Q: Which surface of cofilin-1B, the actin-binding protein from Dictyostelium discoideum, does this antibody Fv cover? Numbering is sequential along each chain.

The target is MSSGIALAPNCVSTFNDLKLGRKYGGIIYRISDDSKEIIVDSTLPAGCSFDEFTKCLPENECRYVVLDYQYKEEGAQKSKICFVAWCPDTANIKKKMMATSSKDSLRKACVGIQVEIQGTDASEVKDSCFYEKCTKI

The starting Fv is VH: QVQLVQSGAEVKKPGASVKVSCKASGYSIDDDFAHWVRQAPGQGLEWMGYIIPLLDEAKYNEKFRGKATMTSDTSASTAYMELSSLRSDDTAVYYCARSNFLGNHLDYWGQGTTVTVSS VL: DIVMTQSPSTLSASVGDRVTITCKASQDILDKLAWYQQKPGKAPKLLISDADTLQSGVPSRFSGSGSGTEFTLTISSLQPDDFATYFCQQGLDFPWTFGQGTKLEIK

Computed backbone of the complex, before any changes:
């Protein structure tokens, strides 16, 4: 069922540290090796660069990312909290299906996501992709 | 080319059950999600749920939990939906539809299966 | 559940007109909005995904816009083939939900 993979206890609290506490610039989540939980894999420091974020995306494994994306629009500094579903084409198909079916539980628990981006390769997670999504909202 | 072909129309009495099939061709059902959508006569569209054939995992709209059972047979490239304890207000056209594993929309639809429940 | 409300319920227009159909969501759905066309006796056909992405094989006179809670489908120059019922659908949260439909009648 959709509740077959649970959120680890710190998934929501780590998100709130980013959103409310401004403690992190990004959070990397993954499905645990036993496929029972979504867990926090690592965090990105507040003020991290876009390149630091993209280096955290494994070539052949799925991740979820919450990114506090910083940009300028019409001269004003802005930010939006983006949810990224990273499911590269080279990842195991069963793990891609599990990541996709479990996405809703994490995304819903992360109240305040403003943009959602999905990526299967580097071209879909470029800075310009985030900018275009953020400026359309 | 992607195609979804559903089983034929059914006429049932209240209390019976019905099992609708949806055969996929032009792609592997293991690569995508199979959804079911109903449309009562003269009404709009209502999402019933999906199955992920590769995982044998289903997610239901709560409205249909206990009413609908979604299964699949990967070797036959076919998804199924069974409706139990049929009532007259289950009369509708039932569609199967596909989403790719990352999509938030239904890109291919079966032709629909009319289920009529009458006494 | 996220409620999707379309307006108008019925729209009459002439060939060549520019028509706009509106879809409102009861809560923020980002850009996760799809538009479908359904002709009598037929399955729905996907026209637009993610608010503004035109599907392959769909005529360029169709376009979509909007984000958050308000979305529009526009047909820039109405053709006789466009007589149909149009549905919006949110794909952000389960259960996925559809608008009640807009019947487009060609004069």
């Amino acid at each position: 069922m959709s509740s077959g993979i649970a959120l680890a206890p710190n998934c929501v609290s780590t998100f709130n540290d980013l959103k409310l506490g401004r403690k992190y610039g990004g959070i990397i989540y993954r499905i645990s090796d036993d496929s029972k939980e979504i867990i926090v894999d690592s965090t990105l420091p507040a003020g991290c660069s876009f390149d630091e974020f993209t280096k955290c995306l494994p070539e052949n494994e799925c991740r979820y990312v919450v990114l506090d994306y910083q940009y300028k629009e019409e001269g004003a500094q802005k930010s939006k909290i983006c949810f990224v579903a990273w499911c590269p084409d080279t990842a195991n198909i069963k793990k891609k299906m599990m990541a996709t079916s479990s996405k809703d539980s994490l995304r819903k628990a992360c109240v305040g996501i403003q943009v959602e981006i999905q990526g299967t390769d580097a071209s879909e997670v470029k800075d310009s992709c985030f900018y275009e999504k953020c400026t359309k909202i | 080319q992607v195609q979804l072909v559903q089983s034929g129309a059914e006429v049932k009495k209240p209390g019976a059950s019905v099992k609708v099939s949806c055969k996929a061709s032009g792609y592997s059902i293991d690569d995508d999600f199979a959804h079911w959508v109903r449309q009562a006569p003269g009404q709009g569209l209502e999402w019933m749920g999906y199955i992920i054939p590769l995982l044998d995992e289903a997610k239901y709209n709560e409205k249909f939990r206990g009413k609908a059972t979604m299964t699949s047979d990967t070797s036959a490239s076919t998804a199924y939906m069974e409706l139990s304890s049929l009532r007259s207000d289950d009369t509708a056209v039932y569609y199967c539809a596909r989403s790719n594993f990352l999509g938030n929309h239904l890109d291919y639809w079966g032709q629909g299966t009319t289920v009529t429940v009458s006494s | 559940d996220i409620v999707m409300t379309q307006s108008p319920s019925t729209l009459s227009a002439s060939v060549g007109d520019r028509v706009t159909i509106t879809c409102k969501a009861s809560q923020d759905i980002l850009d996760k909005l799809a538009w479908y066309q359904q002709k009598p006796g037929k399955a729905p056909k996907l026209l637009i995904s993610d608010a503004d992405t035109l599907q392959s094989g769909v005529p360029s006179r169709f376009s979509g816009s909007g984000s958050g809670t308000e979305f529009t489908l526009t047909i820039s120059s109405l053709q006789p083939d466009d007589f149909a019922t149009y549905f919006c659908q949110q794909g952000l949260d389960f259960p996925w939900t559809f608008g009640q439909g807009t019947k487009l009648e060609i004069k």

A: The heavy chain covers a largely nonpolar helical patch around target Met97. The light chain lies over charged ground, including target Arg107, Glu116, Lys133 and Lys136. All structures and outcomes here are computed, not measured.

Q: Is the first candidate, heavy-chain L54I, a gain, a loss or a wash?

A: A slight predicted gain, and it becomes the running best. Both side chains rest against target Ile93, Lys94 and Met97 from CDR-H2, so isoleucine's shape may simply fit a little better.

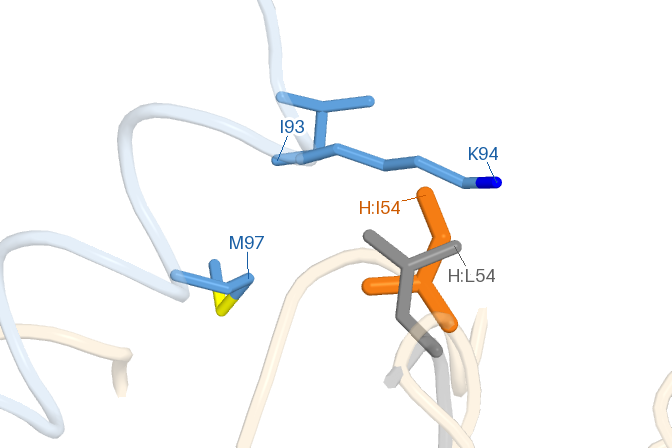
Heavy-chain L54I, with the old side chain gray, the new one orange, and target Ile93, Lys94 and Met97 blue. Only one of the repeated predictions is pictured each time, with dashes for its possible hydrogen bonds; the text counts only contacts that most of the models share.

Q: How does predicted affinity change with heavy-chain L102S?

A: It holds steady. In CDR-H3, serine still meets target Gln118 but gives up leucine's backbone hydrogen bond to it and the contact with target Cys87. Those interactions seem dispensable here.

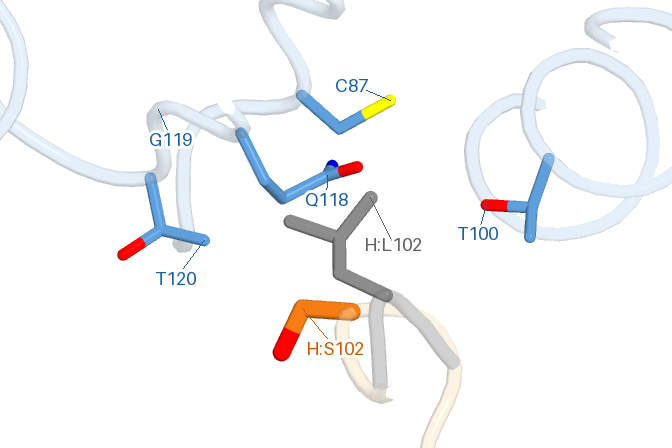
Heavy-chain L102S beside target Cys87, Thr100 and Gln118.

Q: How does heavy-chain N104T + light-chain D93W alter the interaction?

A: The modelled interaction weakens. Threonine, like asparagine, only grazes the target. Tryptophan lies against target Arg107 and Lys108 but cannot keep aspartate's salt bridge to Arg107. Neither mutation can be blamed alone.

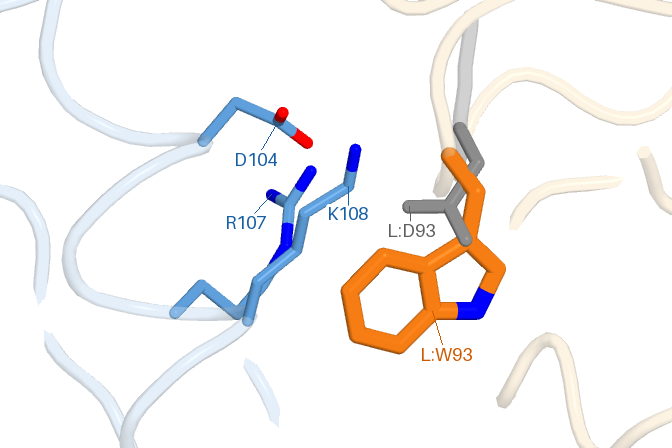
Light-chain D93W with target Asp104, Arg107 and Lys108.

Q: Does heavy-chain I52V+F101V reduce affinity?

A: Yes, predicted affinity slips slightly. Both positions still reach target Met97, but position 101 loses target Cys87, Lys96 and a backbone hydrogen bond to Thr100. Trimming both side chains may leave this patch less well filled.

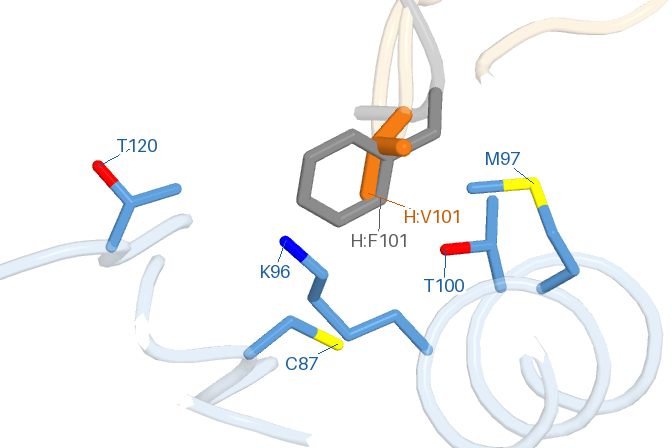
Heavy-chain F101V near target Cys87, Lys96, Met97 and Thr100.

Q: Quick check on heavy-chain F33N+I54F: gain, loss or wash?

A: A large predicted loss. Phe33 in CDR-H1 covers target Met97 and Thr100, whereas asparagine only brushes Thr100. Position 54 keeps its partners. Lost aromatic packing is a plausible cause, though added bulk at 54 may contribute.

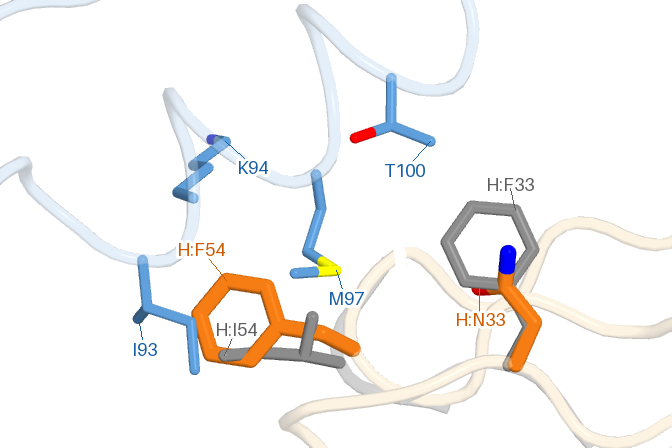
Heavy-chain F33N+I54F with target Ile93, Lys94, Met97 and Thr100.

Q: What happens to predicted affinity with heavy-chain D32A?

A: It stays about level. The aspartate has no stable target contact and alanine hardly reaches target Met97, suggesting a peripheral position.

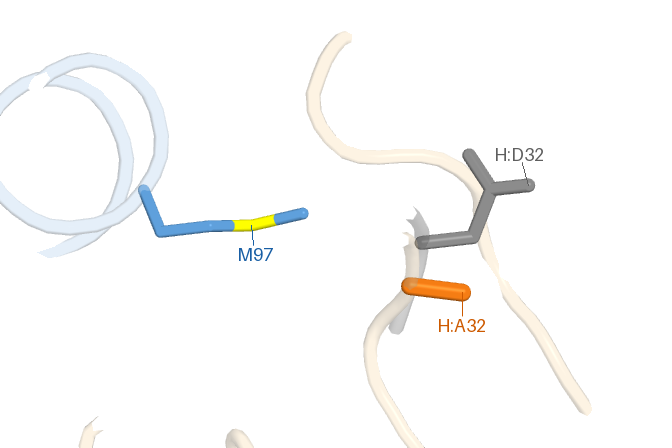
Heavy-chain D32A near target Met97.

Q: What does heavy-chain D30Y do to the interaction?

A: It is predicted to diminish slightly. Aspartate skims target Ile93, and tyrosine skims both that and target Met97. These contacts don't explain the decline.

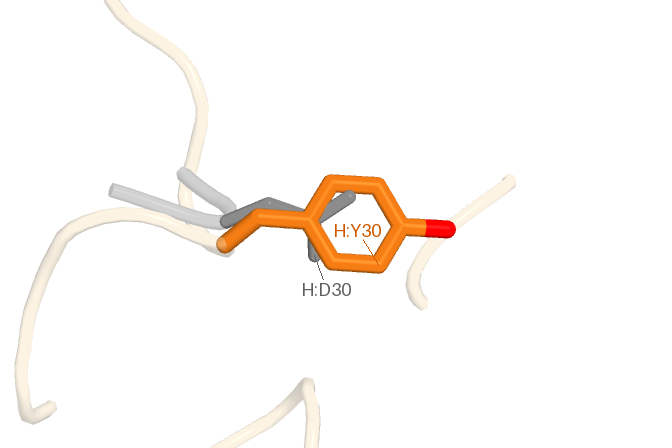
Heavy-chain D30Y, with no target residue close enough to be drawn.

Q: Does heavy-chain N104L lower affinity?

A: No, computed affinity seems steady. Asparagine sits loosely by target Lys103 and Gln118. Leucine also approaches target Glu116, but its side chain cannot hydrogen-bond to these polar neighbours.

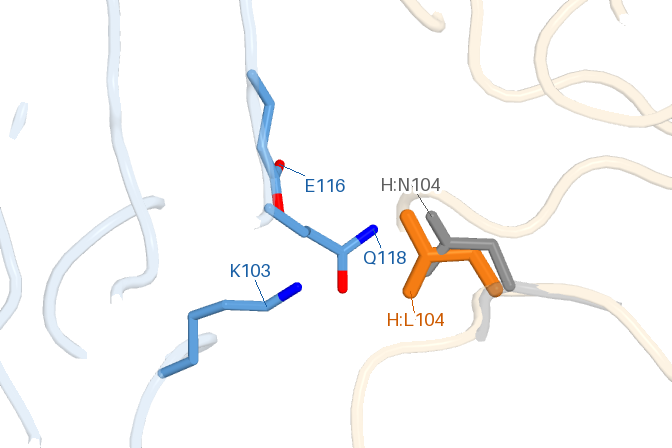
Heavy-chain N104L facing target Lys103, Glu116 and Gln118.

Q: Gain, loss or wash for heavy-chain D31L+A58S?

A: A predicted wash. Leucine settles against target Ile93, which aspartate only grazes, and serine adds a hydrogen bond to target Met1 beside the existing backbone one. Such edge contacts may be worth little.

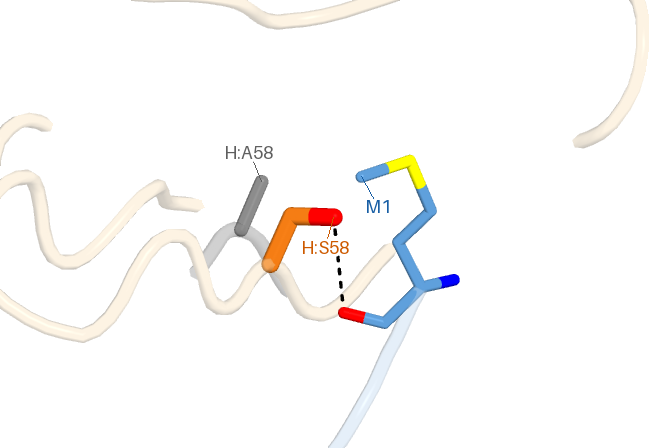
Heavy-chain A58S beside target Met1.

Q: Describe the change in predicted affinity from heavy-chain N104H + light-chain D93W.

A: There is essentially none. Histidine turns asparagine's loose approach into hydrogen bonds with target Lys103, Glu116 and Gln118, while tryptophan again forfeits the salt bridge to target Arg107. Since the same tryptophan fares worse alongside threonine, these new bonds may offset a cost.

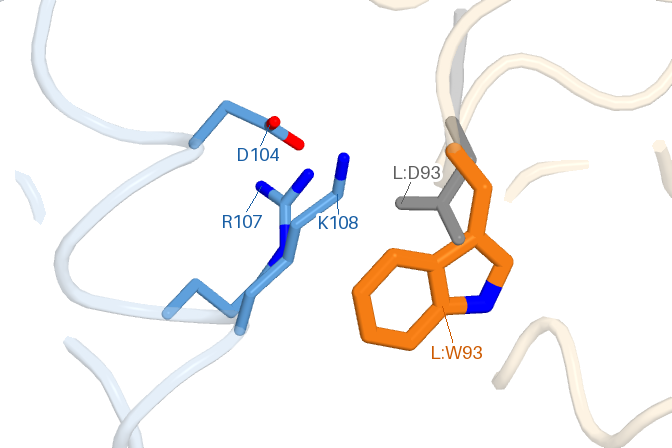
Light-chain D93W near target Asp104, Arg107 and Lys108.

Q: How is the interaction affected by heavy-chain E57I+N104D?

A: It is enhanced in the prediction, and both mutations join L54I in the running best. Unlike asparagine, aspartate forms a salt bridge with target Lys103 and a hydrogen bond with Gln118, despite the like charge of nearby target Glu116. Position 57 stays marginal, near target Ser3 and now Met98. The salt bridge is a likely contributor, but neither mutation is tested alone.

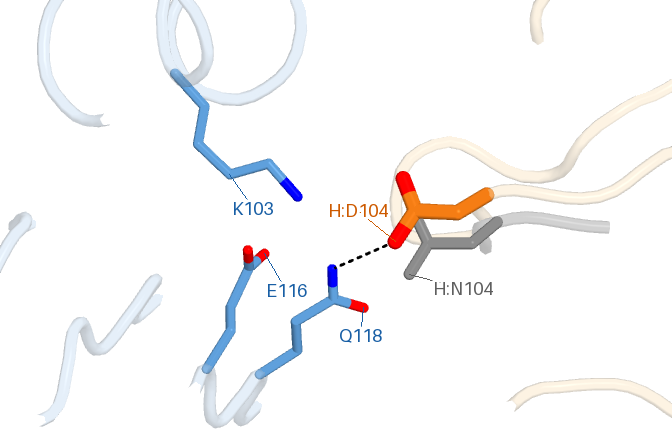
Heavy-chain N104D with target Lys103, Glu116 and Gln118.

Q: Does light-chain L30R cost affinity?

A: Yes, predicted affinity drops sharply. This CDR-L1 leucine rests on target Gln114. Arginine trades that for a salt bridge with target Glu116, but lands near target Arg107. Repulsion and lost packing probably outweigh the new pairing.

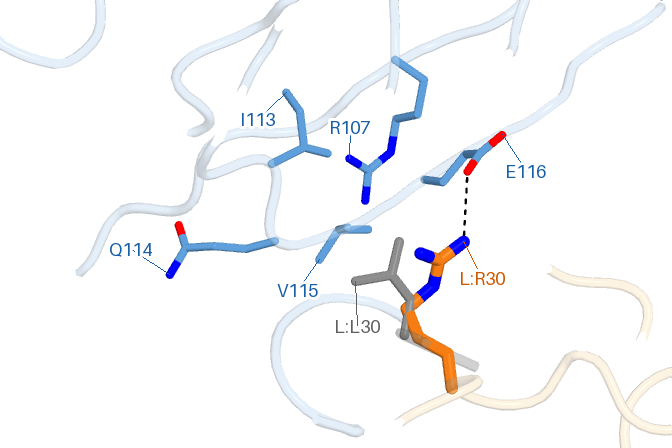
Light-chain L30R among target Arg107, Gln114, Val115 and Glu116.

Q: And light-chain D31S+K32Y: gain, loss or wash?

A: A large computed loss. Serine gives up aspartate's salt bridge to target Lys133, although light-chain Asp50 picks that lysine up. Tyrosine keeps position 32 against target Glu116 and adds a hydrogen bond. Removing both charges may spoil the loop's electrostatic match.

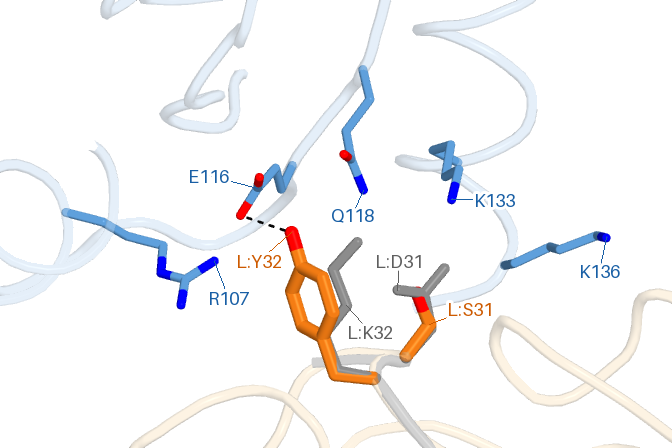
Light-chain D31S+K32Y with target Glu116, Lys133 and Lys136.

Q: Where does predicted affinity go with heavy-chain D31L alone?

A: Probably down. Leucine again makes firmer contact with target Ile93 than aspartate does, but contacts with target Met1, Cys87 and Arg107 are lost elsewhere. Neither candidate carrying this leucine shows a benefit.

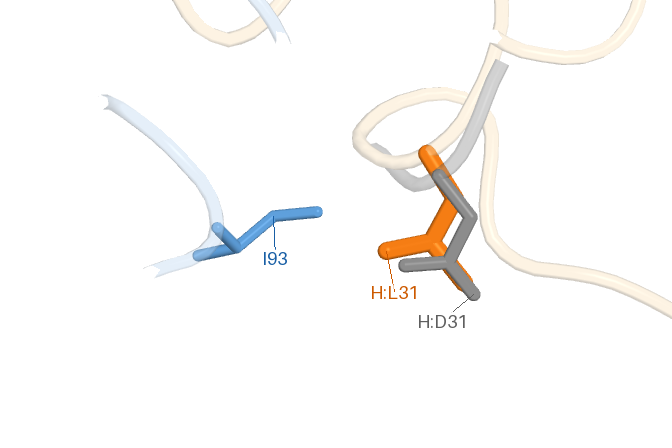
Heavy-chain D31L beside target Ile93.

Q: State how heavy-chain I54V alters the interaction.

A: The modelled interaction is about the same. The shorter valine lets go of target Ile93 but keeps Lys94 and Met97, which appears sufficient.

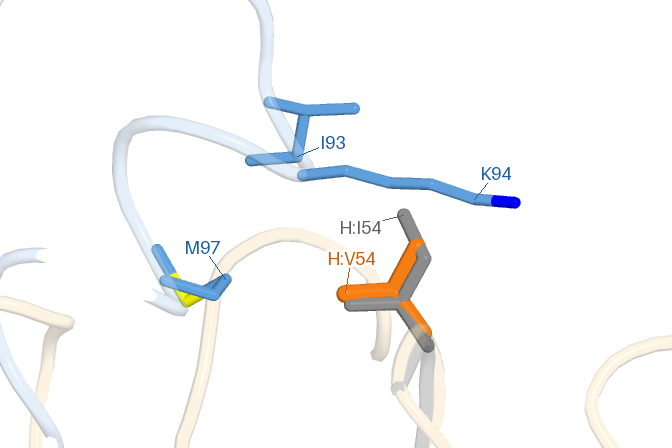
Heavy-chain I54V with target Ile93, Lys94 and Met97.

Q: Does heavy-chain F101V+G103K reduce affinity?

A: No, predicted affinity rises, and this becomes the running best. Valine keeps target Cys87 and Met97 while losing Lys96 and Thr100. Lysine just reaches target Gln118, where glycine has no stable contact. Between them, heavy-chain Leu102 gains contact with target Ala85 and a backbone hydrogen bond to target Thr100, so the loop may reseat. F101V also appears in a slightly worse candidate, so valine alone cannot take the credit.

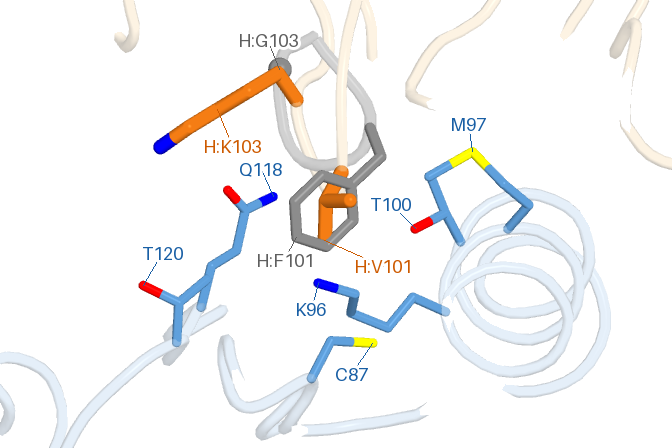
Heavy-chain F101V+G103K near target Cys87, Met97, Thr100 and Gln118.

Q: Is light-chain L92Q a gain, a loss or a wash?

A: A wash, by prediction. Glutamine loses leucine's packing against target Arg107 but retains the backbone hydrogen bond to it, which may matter more at this CDR-L3 position.

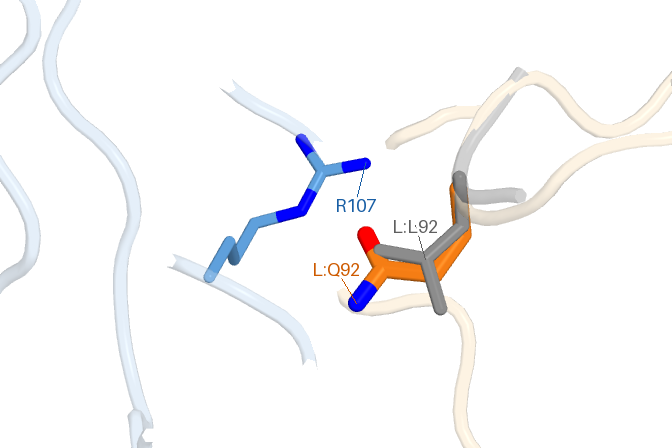
Light-chain L92Q beside target Arg107.

Q: How does predicted affinity respond to heavy-chain I57L + light-chain F94T?

A: It hardly moves. Leucine drops isoleucine's faint contacts with target Ser3 and Met98, and threonine only brushes target Asp104, where phenylalanine rests. These contacts seem to contribute little.

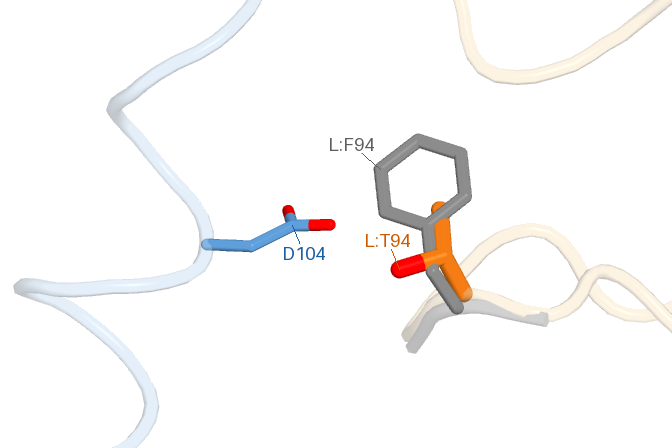
Light-chain F94T beside target Asp104.

Q: Which candidate is best overall?

A: The one carrying heavy-chain L54I+E57I+F101V+G103K+N104D, with the light chain unchanged. It is predicted to be far better than the start, and its interface is modelled with confidence.

Its sequence is VH: QVQLVQSGAEVKKPGASVKVSCKASGYSIDDDFAHWVRQAPGQGLEWMGYIIPILDIAKYNEKFRGKATMTSDTSASTAYMELSSLRSDDTAVYYCARSNVLKDHLDYWGQGTTVTVSS VL: DIVMTQSPSTLSASVGDRVTITCKASQDILDKLAWYQQKPGKAPKLLISDADTLQSGVPSRFSGSGSGTEFTLTISSLQPDDFATYFCQQGLDFPWTFGQGTKLEIK

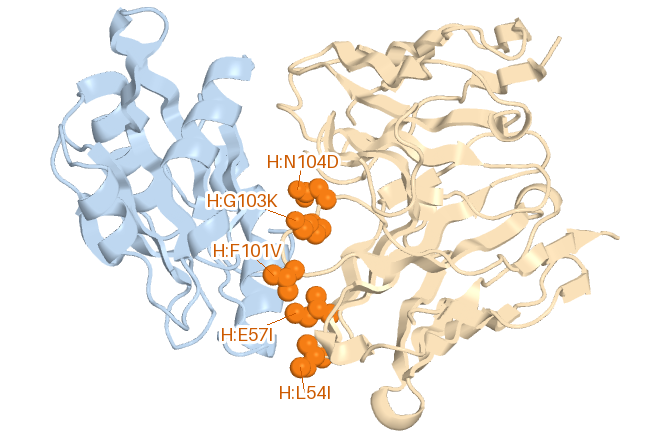
The whole final complex, with the target pale blue, the binder pale orange and side chains that differ from the start as orange spheres.

Q: So what does this target want from a binder?

A: The predictions favor nonpolar cover around target Met97, from heavy-chain Phe33, Ile52, Leu55 and a compact branched residue at 54. In heavy-chain CDR-H3, they favor Val101 together with Lys103, and an aspartate at 104, seen alongside Ile57, that pairs with target Lys103 and Gln118. On the light chain, they favor keeping Leu30, with Asp31 and Lys32 facing the opposite charges of target Lys133 and Glu116. Light-chain positions 92 and 94 look more forgiving.

They argue most strongly against light-chain L30R, light-chain D31S+K32Y and heavy-chain F33N+I54F, and show no reward for extra nonpolar bulk at heavy-chain 30 or 31. A new salt bridge has to be weighed against the charges around it and the packing it replaces.